# Designing a minibinder against ribosome maturation factor RimM

The starting binder covered a largely acidic surface of the ribosome maturation factor RimM from Flavobacteriaceae. There, an exposed strand edge lay beside a loop and a short helix bearing several hydrophobic side chains. The binder had 63 residues, arranged as an N-terminal loop followed by three helices.

Target sequence, possibly a single domain of the protein: MDKNEHFYLGTISRKFSFKGEVVLQINPDLNTYPKHIKSVFVDLQQKRIPFFIETTKAHKKNSIRVKFEDVNSEVETEKLVKHDVYVLKSELDLNEEFGLKDLIGFTAYHKNEKPIGKIENLNTSTPQAIFEILSEKGSVLIPVNEDWILEIDEDNKAIYFELPDGLLDLND

Starting binder sequence: MRRRFKSLKAFLAAREEDMLAKLRKLSQEDRERILEKINNEPDYGEKDVTRDIREVLEKEMNQ

This is the structural model for those sequences.
Amino acid sequence: MDKNEHFYLGTISRKFSFKGEVVLQINPDLNTYPKHIKSVFVDLQQKRIPFFIETTKAHKKNSIRVKFEDVNSEVETEKLVKHDVYVLKSELDLNEEFGLKDLIGFTAYHKNEKPIGKIENLNTSTPQAIFEILSEKGSVLIPVNEDWILEIDEDNKAIYFELPDGLLDLND
Amino acid sequence: MRRRFKSLKAFLAAREEDMLAKLRKLSQEDRERILEKINNEPDYGEKDVTRDIREVLEKEMNQ
């Protein structure tokens, strides 16, 4: 998936205040929440021009009031009204650590189909996150490494690893 | 419905999509409040999101 893909966020429908706020009518099919979005592109004269968001406020169910950085008067907003607004798809991502925490409670397996144990915690105190797995012999620590994860079965709450030889021996 | 993911990246993307779908059921103000917790509170997880969404919907029913 291309991280630089632009995504239609909404259309600037009208001016809102003499201080330079506008009303952005949000794409109703959008799963995004503009408050965490720091920058957008406004389609002006067939060019997508970047604008940084200073503040957002709720307005109506499918619209928000937006204050762009460096747009500080009603006159400056006139060129923006009725123009489409886009966001980089990467600006829509949620905190990746949130999704990792959903693996707590999953049963971890190594390539011999014998279970290692159950993931009891996610340790994020280090730059490399670590699964803390409870086995019958005690705690097993497995660094979060995409290359070692073969499959995740959400329905059965199982995660299948192919770990480097000796990694499990170090946790003995 | 069985979901199996061949990579961590695919699993995380699906969790994000599921979460955004749940948040879409809320008013924009409540979505923004919960999203800020998701993105800024390291101990705030799916159980907390589910609890908070349920509380918002219950409060709206009582209004």

At the outset, the binder's Arg3 and Phe5 made backbone hydrogen bonds with the target's Glu154 and Ile152, while its arginines 3, 4 and 15 formed salt bridges with nearby carboxylates. On the first helix, Leu8, Phe11 and Met19 rested against the target's Leu100, Leu103 and Phe98, respectively.

Every structure and every effect on binding described here was computed, and none was measured. Each step made one or more replacements in the binder and was compared with the parent sequence, meaning the best design up to that point.

## Step 1: Position 50

For threonine 50 to valine, the predicted binding verdict was unfavorable. The binder's Thr50, in the third helix, had no steady contact with the target, yet the variant could not be docked with confidence. Valine has threonine's shape without its hydroxyl, but the contacts did not explain why that mattered. The parent sequence was kept.

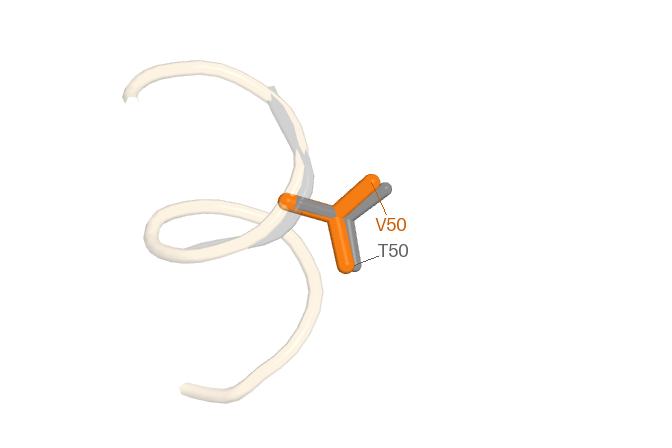
Threonine 50 to valine, with the old side chain gray and the new one orange; target residues are blue in these close-ups, though none is near enough to appear here. These views use one predicted model apiece and draw its polar contacts as dashes; the description keeps to bonds found in a majority of the models.

## Step 2: Position 3

The arginine 3 to tyrosine variant was expected to bind less tightly than the parent sequence. In the N-terminal loop, Arg3 had packed against the target's Glu154, formed a salt bridge with it, and hydrogen-bonded through the backbone to Glu154 and Asp155. No reliable pose emerged with tyrosine, whose neutral ring probably could not stand in for a positive charge on this acidic edge. Arginine stayed.

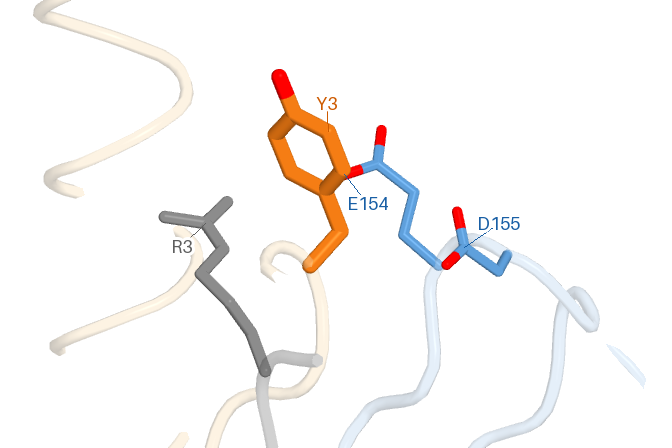
Arginine 3 to tyrosine, beside the target's Glu154 and Asp155.

## Step 3: Positions 16 and 19

With glutamate 16 to lysine and methionine 19 to arginine, the modelled grip on the target tightened. Both positions lie in the first helix. Glu16 had only grazed the target's Leu94, and Lys16 found no steady partner, while Arg19 packed against the target's Phe98 as methionine had. The pose shifted: the binder's Tyr44 gained a backbone hydrogen bond to the target's Lys101, and its Leu12 left the target's Glu96.

Added positive charge may have suited the acidic surroundings, although neither replacement could be credited alone. Both were carried forward.

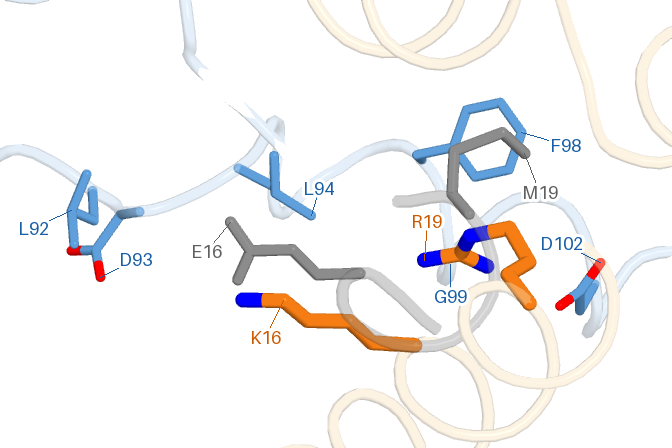
Glutamate 16 to lysine and methionine 19 to arginine, near the target's Leu94, Phe98 and Asp102.

## Step 4: Position 24

Arginine 24 to phenylalanine was predicted to enhance affinity. Arg24, in the first helix, had made no lasting contact, whereas Phe24 packed against the target's Met1, Phe41, Arg48 and Pro50. An aromatic ring suits such neighbors because it can bury its faces against other rings and the aliphatic stem of an arginine.

The binder also shifted. Its Lys16 now hydrogen-bonded to the target's Ser39 and formed a salt bridge with Glu91, and its Arg19 reached the target's Leu88. The binder's Arg2, Ile38 and Pro42 lost contacts, but the new hydrophobic anchor apparently outweighed them. This variant became the parent sequence.

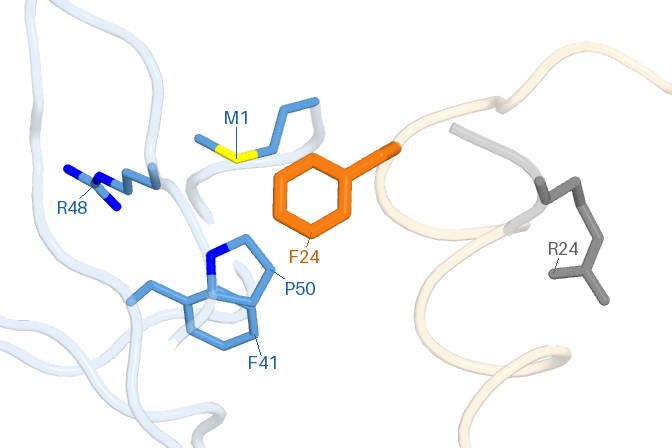
Arginine 24 to phenylalanine, with the target's Met1, Phe41, Arg48 and Pro50.

## Step 5: Position 50

The takeaway for threonine 50 to tyrosine was that predicted binding held about steady. In the current pose, the binder's Thr50 lay against the target's Pro50, Phe51 and Phe52. Tyrosine kept that packing and added packing and a hydrogen bond with the target's Ser39. Meanwhile, the binder's Lys16 lost its own bond to Ser39 and settled on Phe98, and its Arg19 left Leu88. Gains and losses seemed to cancel, and threonine was retained.

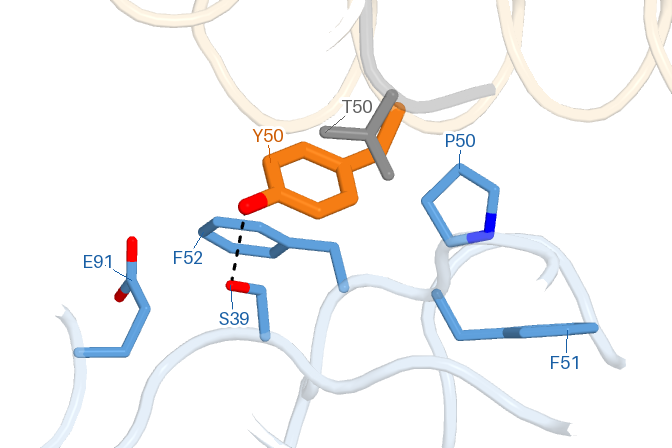
Threonine 50 to tyrosine, among the target's Ser39, Pro50, Phe51 and Phe52.

## Step 6: Position 24

For phenylalanine 24 to glutamine, the computed verdict was strongly unfavorable. The ring's packing against the target's Met1, Phe41, Arg48 and Pro50 gave way to a complex with no dependable pose. A flexible polar amide is a poor substitute on a largely nonpolar patch, which supported the reading of Phe24 as an anchor. Phenylalanine stayed.

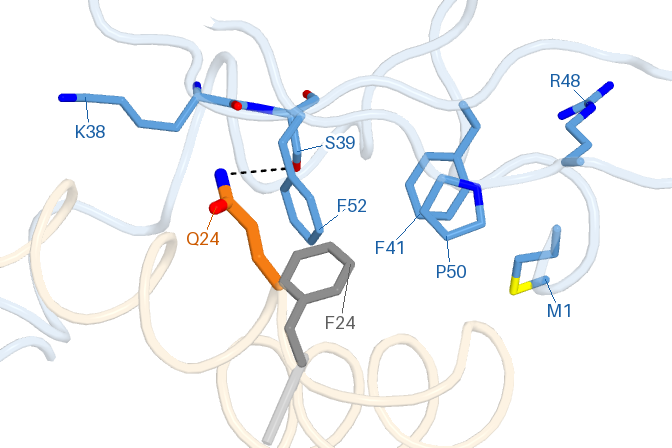
Phenylalanine 24 to glutamine, near the target's Met1, Phe41, Arg48 and Pro50.

## Step 7: Positions 51 and 57

The variant combining arginine 51 to tyrosine with leucine 57 to glycine was expected to bind more weakly than the parent sequence. In the third helix, Arg51 had rested on the target's Asp70, and Leu57 on its Ile49 and Pro50. The variant adopted a different pose, with Tyr51 against the target's Phe16 and Ser17 and Gly57 lacking any steady contact.

Glycine removes a packing side chain and tends to destabilize helices, while tyrosine removed a positive charge beside an aspartate. Either could have been responsible, and neither was kept.

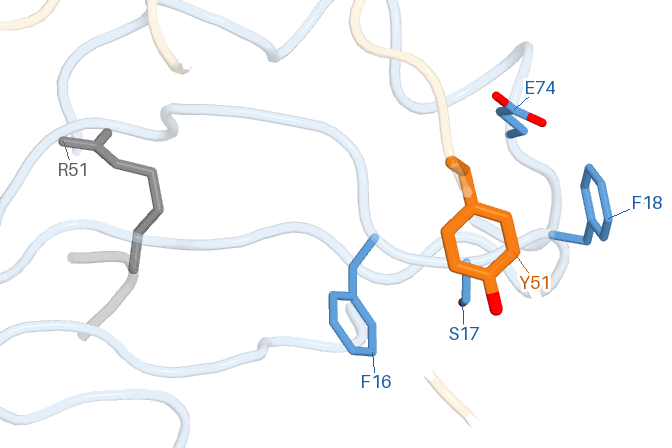
Arginine 51 to tyrosine, with the target's Phe16, Ser17, Phe18 and Glu74.

## Step 8: Position 19

With arginine 19 to lysine, the predicted grip loosened. Arg19 had packed against the target's Leu88 and Phe98. Lysine kept Phe98 and hydrogen-bonded to Ser90 but lost Leu88; elsewhere, the binder's Arg54 gained a salt bridge with the target's Asp70. Since the charge was unchanged, shape probably mattered here, as lysine lacks arginine's flat end group. The parent sequence stood.

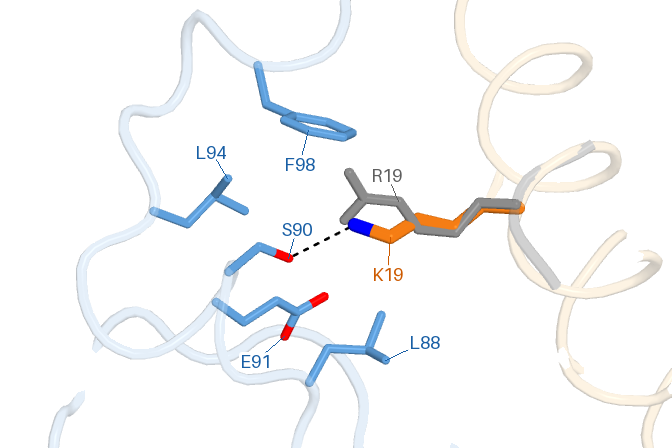
Arginine 19 to lysine, near the target's Leu88, Ser90 and Phe98.

## Step 9: Position 3

Arginine 3 to asparagine was computed to reduce affinity. Asparagine preserved the backbone pairing with the target's Glu154 but lost the salt bridge, the packing and the bond to Asp155. Together with the tyrosine result, this suggested that the position needed a long, positive side chain as well as its backbone. The replacement was dropped.

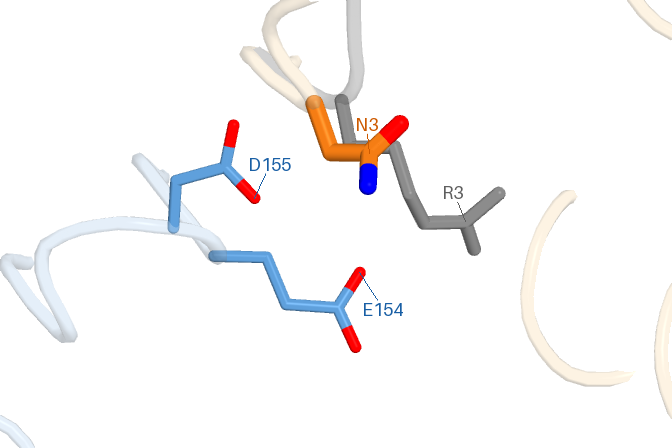
Arginine 3 to asparagine, beside the target's Glu154 and Asp155.

## Step 10: Position 19

The takeaway for arginine 19 to valine was that modelled binding deteriorated. Valine still touched the target's Phe98 but no longer reached Leu88. As the pose shifted, the binder's Lys16 traded its bonds with the target's Ser39 and Glu91 for contacts with Leu94 and the backbone of Glu96. A short, branched side chain appeared unable to span this site, so arginine remained.

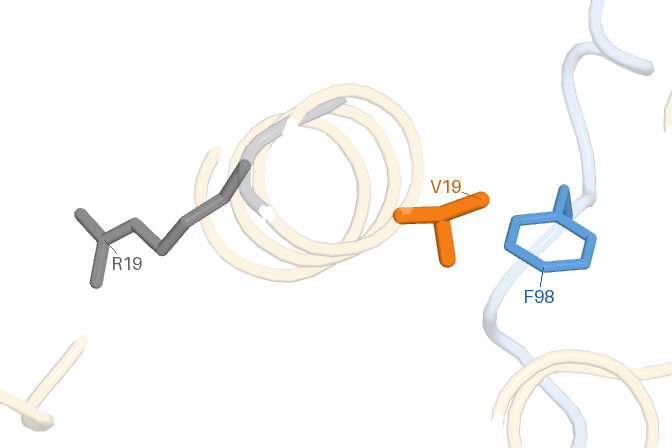
Arginine 19 to valine, next to the target's Phe98.

## Step 11: Positions 19 and 24

For arginine 19 to leucine together with phenylalanine 24 to lysine, the predicted verdict was heavily unfavorable. The old side chains had covered the target's Leu88 and Phe98 and the patch around its Phe41, but the variant could not be placed reliably. Losing the ring might have been enough, given step 6, although leucine's share could not be separated. Both replacements were discarded.

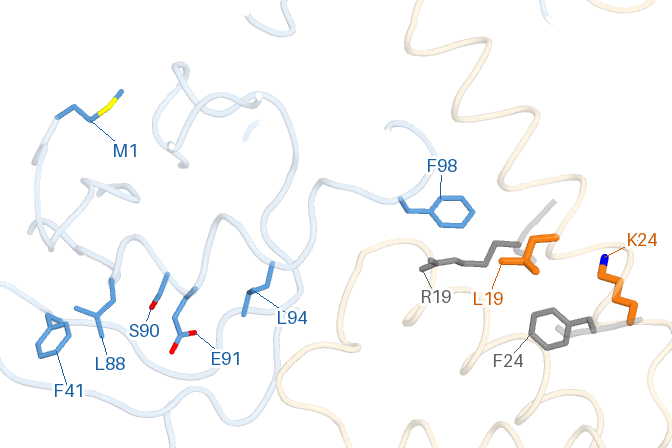
Arginine 19 to leucine and phenylalanine 24 to lysine, with the target's Phe41, Leu88 and Phe98.

## Step 12: Position 57

The leucine 57 to isoleucine variant was expected to bind more tightly than the parent sequence. Leu57 had packed against the target's Ile49 and Pro50, while isoleucine merely brushed Pro50, so local contacts did not account for the gain.

The pose shifted, bringing the binder's Lys16, Arg19 and Leu20 against the target's Phe98, Leu94 and Phe52, respectively. Lys16 gave up its bonds with Ser39 and Glu91, and Arg19 left Leu88. Moving a branch point within one side chain may thus have reseated the binder. Isoleucine was carried forward.

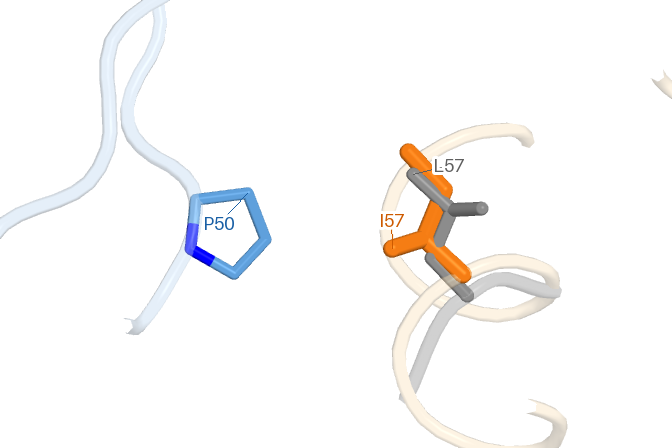
Leucine 57 to isoleucine, beside the target's Pro50.

## Step 13: Position 19

When arginine 19 to valine was tried in this new background, the computed grip loosened sharply. Arg19 had packed against the target's Leu94 and Phe98 and hydrogen-bonded to the backbone of Glu96. Valine retained only Phe98. In the shifted pose, the binder's Lys16 and Ile38 moved onto Leu94, but its Arg3, Leu20 and Leu23 lost packing contacts. Valine again seemed too short, and it could offer no side-chain hydrogen bond. The parent sequence was unchanged.

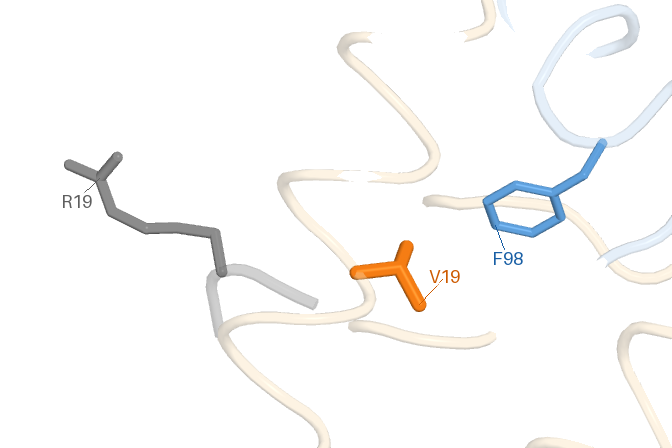
Arginine 19 to valine in the Ile57 background, next to the target's Phe98.

## Step 14: Position 23

Leucine 23 to glutamate lowered the predicted affinity. Leu23, in the first helix, had lain against the target's Ser90, Glu91 and Leu94. In a shifted pose, glutamate instead packed against the target's Met1 and Phe41 and hydrogen-bonded to His6. The binder's Lys16 regained its bonds with Ser39 and Glu91, but its Arg15 and Leu20 lost packing on the target's Asp102 and Phe52. A carboxylate was probably unwelcome near Glu91 and costly to bury among nonpolar groups. Leucine stayed.

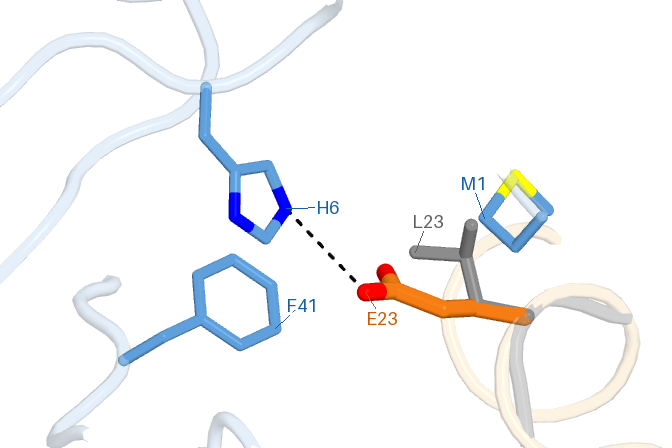
Leucine 23 to glutamate, with the target's Met1, His6 and Phe41.

## Step 15: Positions 4 and 5

The takeaway for arginine 4 to serine with phenylalanine 5 to leucine was a large decline in predicted binding. In the N-terminal loop, Arg4 had formed salt bridges with the target's Glu151 and Asp153, and Phe5 had paired its backbone with Ile152. The variant had no trustworthy pose. Serine could not replace those salt bridges, and leucine may have supported the loop less well, but the effects could not be told apart. Neither was adopted.

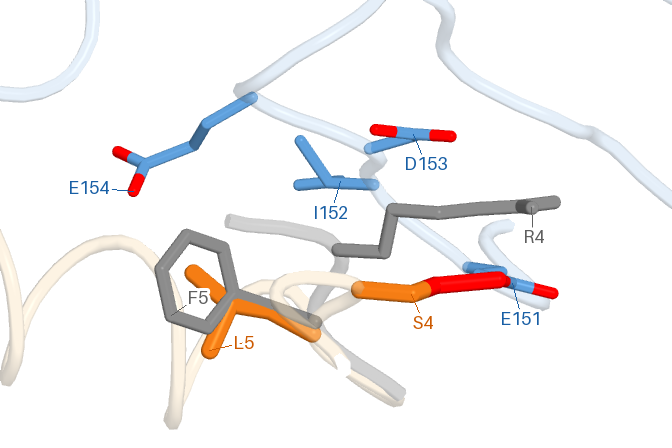
Arginine 4 to serine and phenylalanine 5 to leucine, along the target's Glu151, Ile152, Asp153 and Glu154.

## Step 16: Positions 19 and 57

For arginine 19 to phenylalanine plus isoleucine 57 to valine, the modelled verdict was markedly unfavorable. No convincing pose was found. Phenylalanine could not reproduce arginine's hydrogen bond to the backbone of the target's Glu96, and valine shortened a side chain already only just reaching the target's Pro50. Either might have contributed, and the parent sequence was retained.

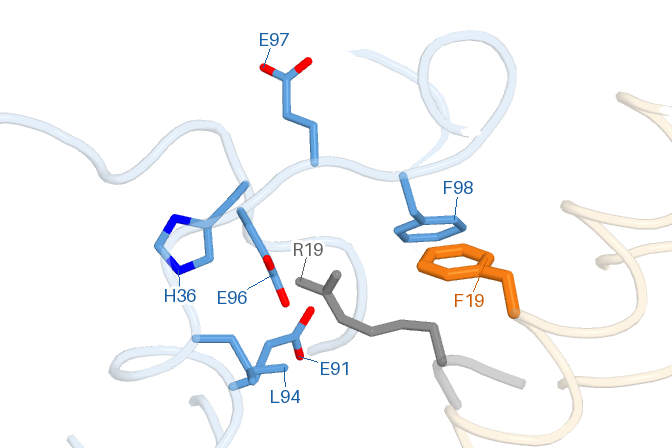
Arginine 19 to phenylalanine, near the target's Leu94, Glu96 and Phe98.

## Step 17: Positions 7 and 54

The variant with serine 7 to glutamate and arginine 54 to glutamine was expected to bind far less tightly than the parent sequence. Ser7, in the N-terminal loop, had lightly touched the target's Glu146 and Ile152. Arg54, in the third helix, had packed against the target's Phe52 and formed a salt bridge with Asp70. The variant could not be positioned with confidence. Adding an acid near Glu146 and removing Asp70's partner were both plausible causes, and both replacements were left behind.

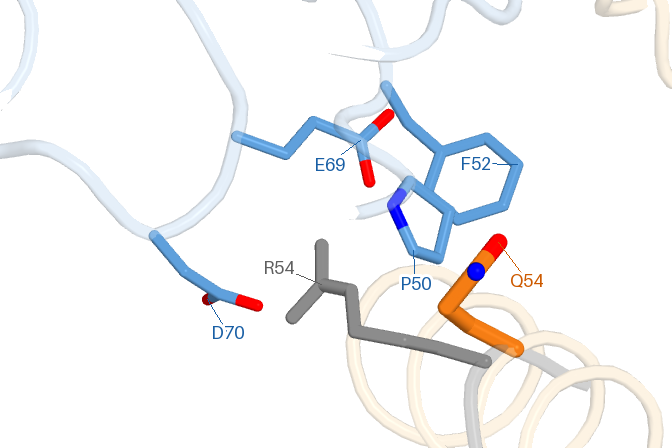
Arginine 54 to glutamine, with the target's Pro50, Phe52, Glu69 and Asp70.

## Step 18: Position 19

With arginine 19 to glutamine, the predicted grip tightened. Arginine had contacted the target's Leu94, Phe98 and Glu96 backbone; glutamine kept Phe98, packed against Leu88 and hydrogen-bonded to Glu91. The binder's Lys16 recovered its bond to the target's Ser39, and its Leu12 and Arg15 gained packing on Glu97 and Phe98, although Leu12, Leu20 and Leu23 each gave up a former contact.

Positive charge was evidently dispensable here. Glutamine and arginine share a flexible stem and a flat, hydrogen-bonding tip, and both packed against a target leucine as well as Phe98, which lysine and valine did not. Glutamine was kept.

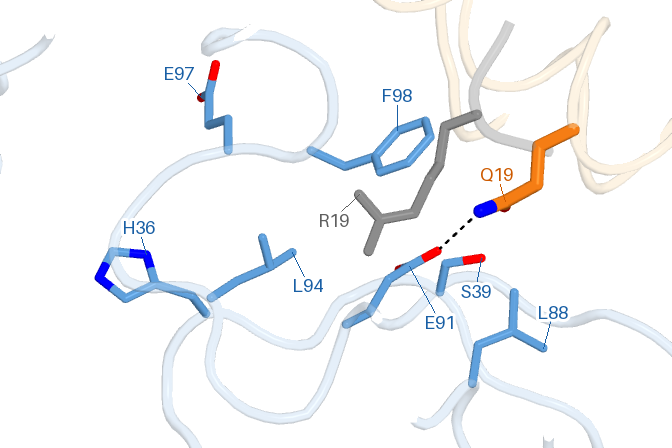
Arginine 19 to glutamine, among the target's Ser39, Leu88, Glu91 and Phe98.

## The resulting design

The variant from step 18 was the best overall. It had a confidently modelled interface and was predicted to bind far better than the starting binder. Its net replacements were glutamate 16 to lysine, methionine 19 to glutamine, arginine 24 to phenylalanine and leucine 57 to isoleucine.

Final binder sequence: MRRRFKSLKAFLAARKEDQLAKLFKLSQEDRERILEKINNEPDYGEKDVTRDIREVIEKEMNQ

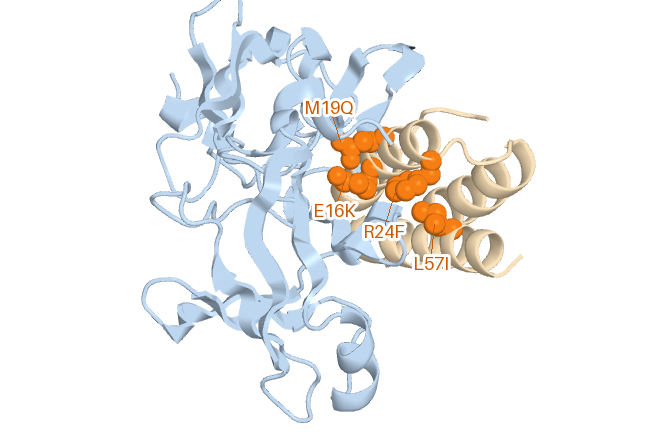
The whole final complex, with the target pale blue, the binder pale orange and side chains that differ from the start as orange spheres.

## What this target wants from a binder

Along the target's acidic strand, from Glu151 to Glu154, the predictions favored backbone pairing reinforced by arginines. Arg3 had the most direct support, while Arg4 and Phe5 were tested only together. Nearby, the binder's Leu8, Phe11 and Arg15 covered the target's Leu100, Leu103 and Asp102 throughout, though they were never varied.

Farther along the first helix, the predictions favored an aromatic anchor at position 24 against the target's Phe41, Arg48 and Pro50, with leucine preferred to glutamate at 23. Position 19 did best with glutamine, which combined packing on the target's Leu88 and Phe98 with a hydrogen bond to Glu91. Lys16 complemented it by engaging the target's Ser39 and Glu91, although its contribution was never isolated.

In the third helix, the predictions favored isoleucine over leucine at 57 and accepted threonine or tyrosine at 50. Arg51 and Arg54 looked worth keeping, on the weaker evidence of paired replacements. The changes to avoid, by these predictions, were removing arginines from the acidic strand edge, making position 23 acidic or position 24 polar, and putting valine or lysine at 19.